A binder to this site on the Imm33-like domain-containing protein of Agrobacterium vitis must cover exposed aromatic and aliphatic side chains while accommodating the acidic and basic residues around them. All structures and effects described here are computed predictions, with no measurement of binding.

Target sequence: MELLEDGRFCLGVSKAVRVLEEQISLCKKFDANLSPPSFEQLAVISDGLWEGDAVKGVRYPSPPHMSGWWLITDRYDGNTKSLKTVHIRHVTYQRPEITKYISLPFGFRFSSQDDEVWFDEKVALDR

Starting nanobody: QVQLVESGGGLVQPGGSLRLSCAASGSNGSAYRTGWYRQAPGKQRELVAHIFSDILIYYADSVKGRFTISRDNAKNTVYLQMNSLKPEDTAVYYCNERNIYLEFFSRPGDDGYDSWGQGTQVTVSS

Backbone model:
């Protein structure tokens, strides 16, 4: 993300700023701390993610190498072998429209089709 | 309907080892995440470890390096190998299976995609 000397953003920088603003706004709406994953952390994904399908996301408590995000579409067949792990940077690059959700803390869920967000105590609680 | 039976609990000295087993019936294990939780008297239940697939494994910080979770798909059984046990590990240990597929397609407020075992006591004492 870069800021031009005269205060204008280049095209790619402007998109990154808009995503960050959406993330902050969404976290504030739910009184939640902004919890951005790093680009190097992994997410679990199903088929359909790269094809642009609607995404259901759940953020589980996870070790430091994982973001905690599971990003699943209706193409998921229920088979563990069809799931893959990818770095967050690929998600933010390939699916920019869902990146507004990914800074929600552990325990949060979303549906991109319905633009719904909610906190799920079963996901958040390690108890 | 999945039924879970834990076994392998008992009394052990500090530094000892135990192996807990969670045998599932009515589950093929394909879409389920299996976890071990524990609850000491007067405390809240806490997650110990999860396994989904042989490579998607999580451990609580308090047990990393000492506990190992594994799955035998042929027996529909998940194991928790507990080494270097401490008095702080004393608790009832519960097995949980969660249907990940149903969870992802659930609506807010839905439940019924978890199954819990009856618990097995682990006591670490001199």
């Amino acid at each position: 993300m870069e800021l031009l000397e005269d205060g204008r953003f280049c095209l790619g920088v402007s998109k990154a700023v808009r995503v960050l603003e959406e993330q902050i706004s969404l976290c504030k709406k739910f009184d939640a701390n902004l919890s951005p994953p790093s680009f190097e952390q992994l997410a679990v994904i199903s088929d359909g993610l790269w094809e642009g399908d609607a995404v259901k996301g759940v953020r589980y408590p996870s070790p430091p190498h994982m973001s905690g995000w599971w990003l699943i579409t209706d193409r998921y067949d229920g088979n563990t072998k069809s799931l893959k792990t990818v770095h967050i940077r690929h998600v933010t690059y390939q699916r920019p429209e869902i990146t507004k959700y990914i800074s929600l803390p552990f325990g949060f869920r979303f549906s991109s089709q319905d633009d719904e967000v909610w906190f799920d105590e079963k996901v958040a609680l390690d108890r | 309907q999945v039924q879970l039976v834990e076994s392998g609990g008992g009394l052990v000295q500090p530094g000892g080892s135990l192996r807990l087993s969670c045998a599932a019936s009515g589950s093929n294990g394909s879409a389920y995440r299996t976890g071990w939780y524990r609850q000491a008297p007067g405390k809240q239940r806490e997650l110990v470890a999860h396994i989904f697939s042989d490579i998607l494994i999580y451990y609580a910080d308090s047990v990393k390096g000492r506990f190992t979770i594994s799955r035998d798909n042929a027996k529909n059984t998940v194991y928790l190998q507990m080494n270097s046990l401490k008095p702080e590990d004393t608790a009832v240990y519960y097995c949980n299976e969660r249907n990940i597929y149903l969870e992802f397609f659930s609506r807010p407020g839905d439940d019924g995609y978890d199954s819990w075992g009856q618990g097995t006591q682990v006591t670490v004492s001199s």

Numbering is sequential along each chain and follows no antibody scheme. Each variant is compared with the parent sequence, the best design up to that point.

The first variant, F104→R, replaces a CDR3 ring resting against target V58, W70 and I72. It is predicted to be severely damaging. No reliable pose emerges, probably because this nonpolar patch cannot accommodate a charge.

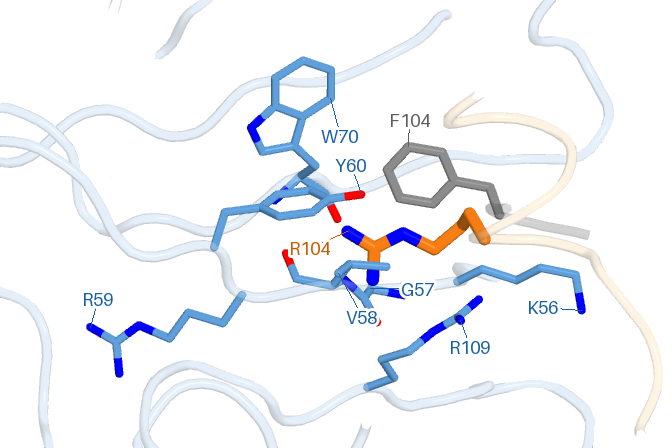
F104→R overlaid on the parent pose near target V58 and W70, with the old side chain gray, the new orange and target residues blue. Throughout, dashed lines are the polar contacts of just the one model drawn; a bond that most other predictions lack is treated as absent in the text.

F52→S, E103→Y and Y113→E alter a CDR2 ring on target W70, T80 and L83, a CDR3 glutamate hydrogen-bonded to target Y60 and R109, and a marginal CDR3 tyrosine. The predicted damage is large. The binder has no dependable placement; lost cover over target W70 may contribute.

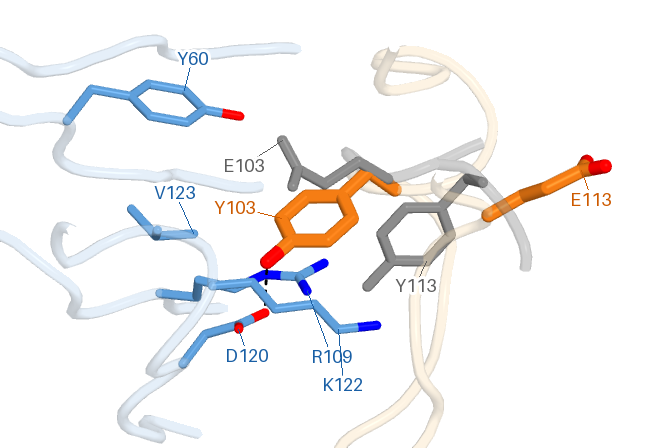
E103→Y and Y113→E near target Y60, R109 and D120.

F52→W and E103→P change the same ring and glutamate, alongside R98→H in CDR3, where arginine grazes target Y60, K122 and V123. The combination is predicted to be damaging. The pose shifts: H98 hydrogen-bonds to target D126 and P103 meets target R109, but W52, perhaps too bulky, finds no steady partner.

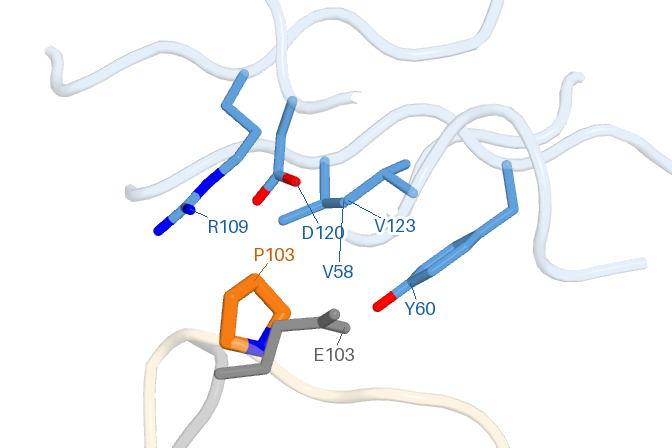
E103→P near target Y60 and R109.

F52→I and F104→M replace two rings touching target W70, while P108→R replaces a CDR3 proline on target W118. This set is predicted to be strongly advantageous and becomes the parent sequence. I52 and M104 each reach target Y60 as well as W70, and R108 adds a salt bridge to target E116. Better nonpolar fit and the charge pair could both help, though their effects are not separated.

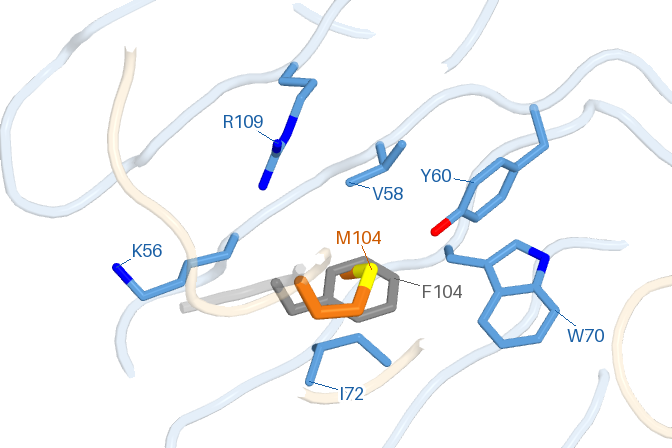
F104→M among target V58, Y60, W70 and I72.

R33→E reverses the charge of a CDR1 residue that touches target Y60 and hydrogen-bonds to the target K122 backbone. The prediction is severe damage. E33 holds no steady contact, plausibly because a carboxylate neither donates that bond nor suits an aromatic face.

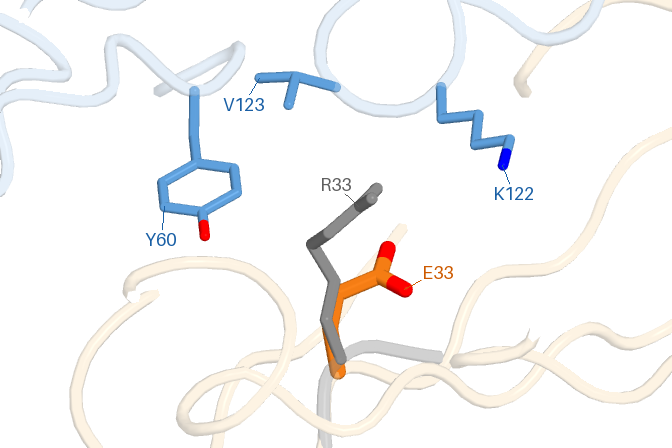
R33→E near target Y60 and K122.

H50→E in CDR2 joins I100→G and Y101→F in CDR3; the old residues contact target Y60/P61, W70 and Y76/G78, respectively. Together they are predicted to be highly damaging. The pose becomes uncertain, possibly because glycine removes packing and loosens the loop.

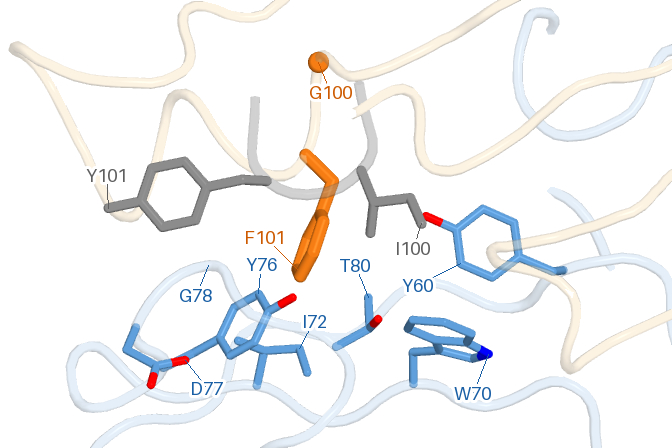
I100→G and Y101→F overlaid on the parent pose near target W70, Y76 and G78.

I55→L and Y58→K edit CDR2 contacts with target W70 and P61/S62, while S106→N edits a CDR3 hydrogen bond to target R109. Heavy damage is predicted. No trustworthy pose remains to show which edit is responsible.

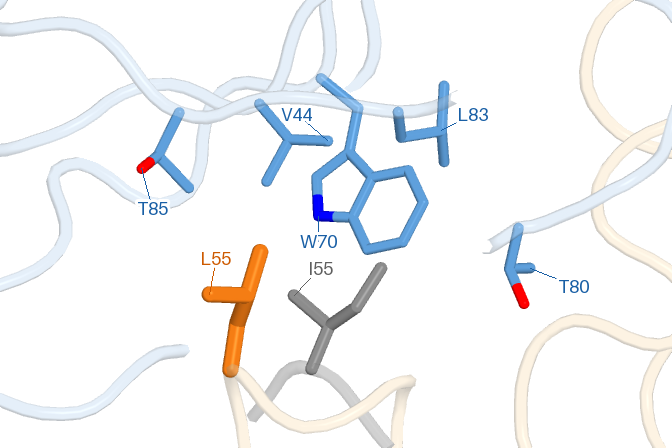
I55→L near target V44 and W70.

S53→E and L56→E place acids where CDR2 meets target T80 and S62/P63/M66, and M104→F restores the ring at the target W70 patch. This variant is predicted to be damaging. E56 keeps only target P63, and F104 lacks methionine's contact with target Y60, so reduced packing is a likely cause.

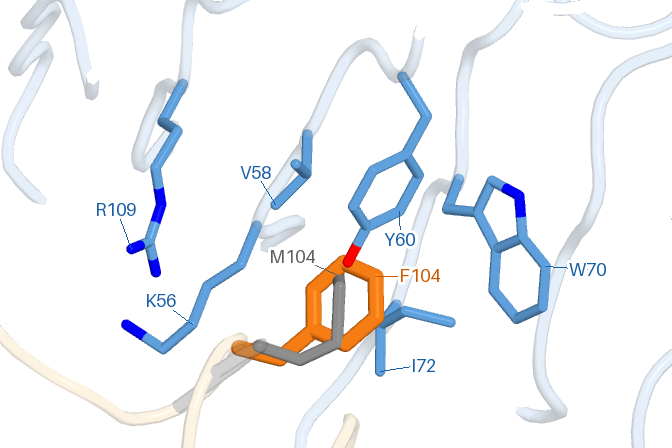
M104→F among target V58, Y60, W70 and I72.

E103→L, M104→L and R108→P change CDR3 contacts with target Y60/R109, the W70 patch and E116/W118. The predicted effect is severely damaging. In a shifted pose, L103 cannot hydrogen-bond to target Y60, L104 misses target W70, and P108 forfeits the salt bridge. Any of these losses could matter.

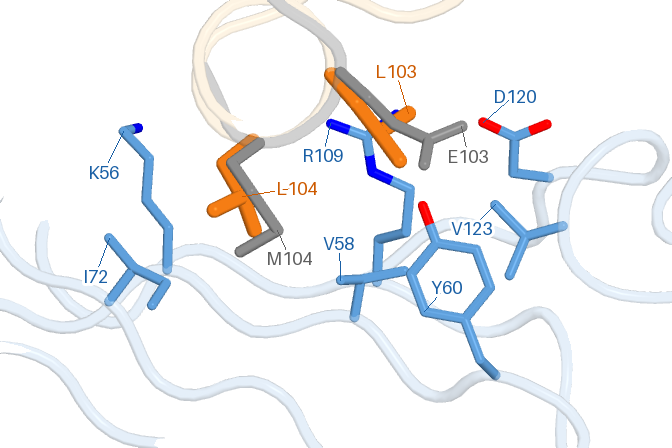
E103→L and M104→L near target V58, Y60 and I72.

S53→E, E103→D and R108→H alter polar links to target T80, Y60 and E116, respectively. Predicted to be advantageous, all three enter the parent sequence. E53 still touches target T80, D103 keeps its hydrogen bonds and adds target V123, and H108 hydrogen-bonds to target E116 while staying on W118. The shorter acid may fit better, but no variant isolates it.

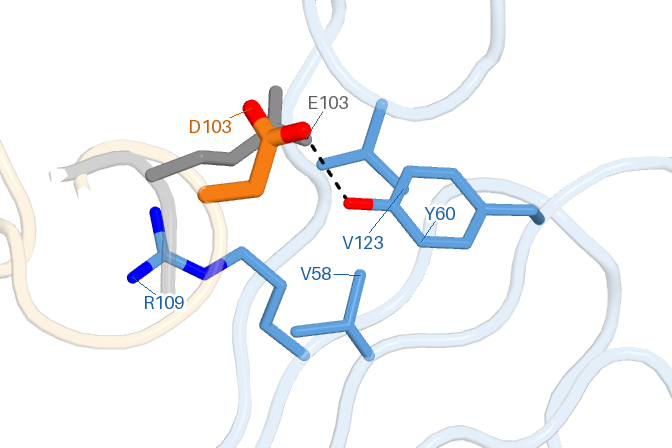
E103→D near target Y60, R109 and V123.

L56→Y, Y58→M and D103→M replace residues on target M66, P61/S62 and Y60/R109/V123. The variant is predicted to be very damaging. Y56 broadens its contacts and M58 keeps the old ones, but M103 loses the hydrogen bond to target Y60, suggesting that packing cannot replace this polar link.

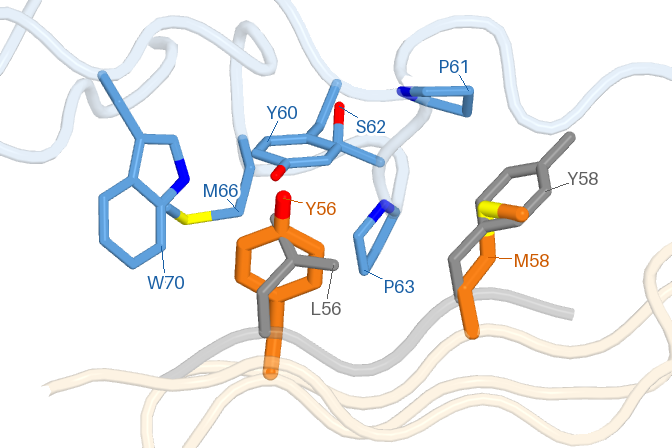
L56→Y and Y58→M near target P61, S62, P63 and M66.

A31→S in CDR1 and L102→F in CDR3 change residues that brush target T80 and R109, while S106→N replaces a serine hydrogen-bonded to that arginine. Damage is predicted. S31 stays marginal, F102 has no stable partner, and N106 loses the hydrogen bonds, which may explain the decline.

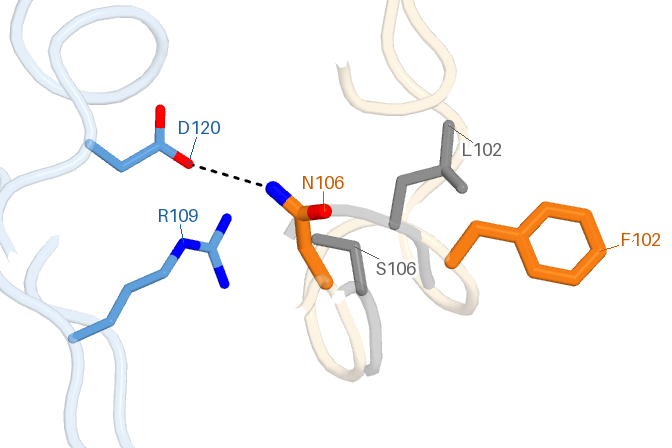
S106→N and L102→F near target R109 and D120.

R33→W replaces the arginine contacting target K122 and L125, with L102→Y and S106→D beside target R109. These edits are predicted to be strongly damaging. W33 lies against target Y60 and L125, but neither Y102 nor D106 engages steadily. An acid near an arginine evidently need not form a salt bridge.

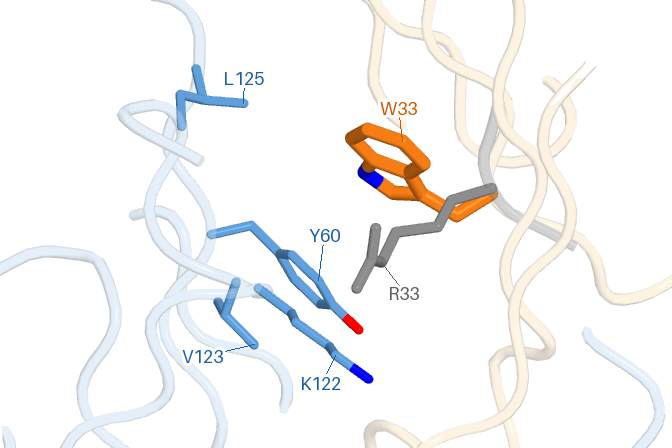
R33→W near target Y60, K122 and L125.

R33→I alone removes the same arginine from target K122 and L125. The edit is predicted to be advantageous and is carried forward. I33 rests on target Y60, binder R98 takes over the hydrogen bond to the target K122 backbone, and binder D103 gains a salt bridge to target R109. A compact nonpolar group seems to suit this position better than either charge.

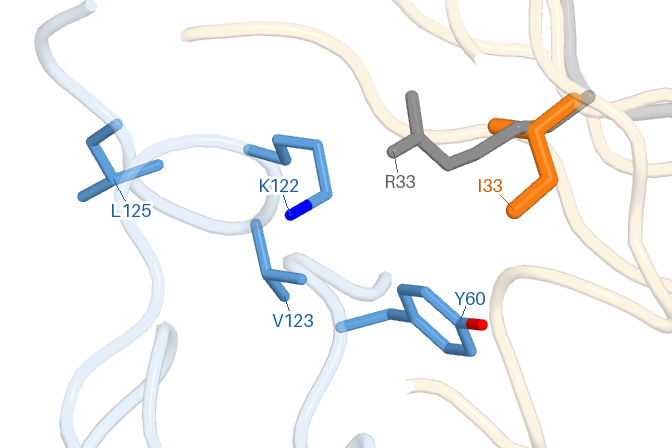
R33→I near target Y60, K122 and L125.

A31→N and E53→Y change residues that graze and touch target T80, respectively, while N96→T replaces a CDR3 residue hydrogen-bonded to target R127. Severe damage is predicted. N31 bonds to the target G78 backbone and Y53 stays on target T80, but T96 disengages, a loss that may outweigh the new bond.

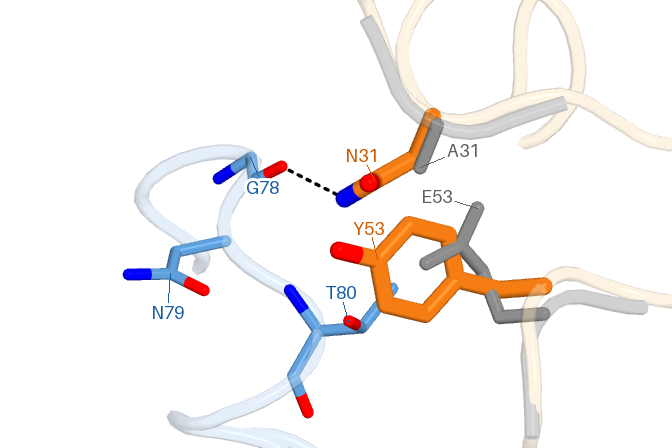
E53→Y and A31→N near target G78 and T80.

The best design carries R33→I, F52→I, S53→E, E103→D, F104→M and P108→H. Together these are predicted to be strongly advantageous over the start, with a confidently modelled interface.

Final sequence: QVQLVESGGGLVQPGGSLRLSCAASGSNGSAYITGWYRQAPGKQRELVAHIIEDILIYYADSVKGRFTISRDNAKNTVYLQMNSLKPEDTAVYYCNERNIYLDMFSRHGDDGYDSWGQGTQVTVSS

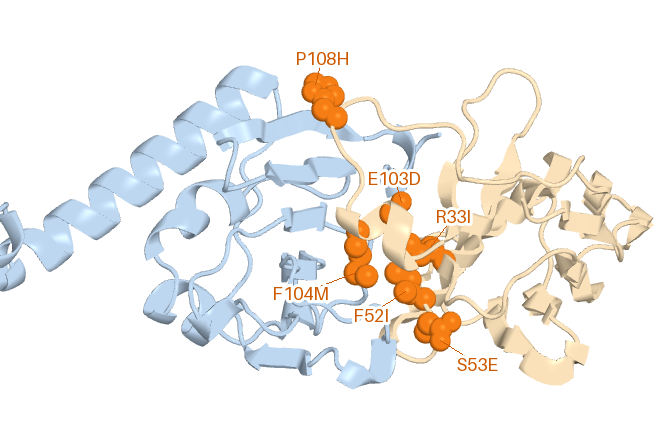
The final complex, with the target pale blue, the binder pale orange and side chains that differ from the start as orange spheres.

The predictions favor moderately sized nonpolar side chains at binder positions 33, 52 and 104, which join binder I55 and I100 in covering target Y60, W70 and I72. Around this core they favor specific polar partners on the binder: a short acid at 103 for target Y60 and R109, histidine or arginine at 108 for target E116 and W118, and retained N96 for target R127. Binder H50, L56 and Y58 line the target loop from P61 to M66 and, like S106, appear best kept, although most of these preferences rest on combined edits. The clearest things to avoid are arginine at 104 and glutamate at 33; variants that replace the acid at 103 with an uncharged residue also consistently fare worse.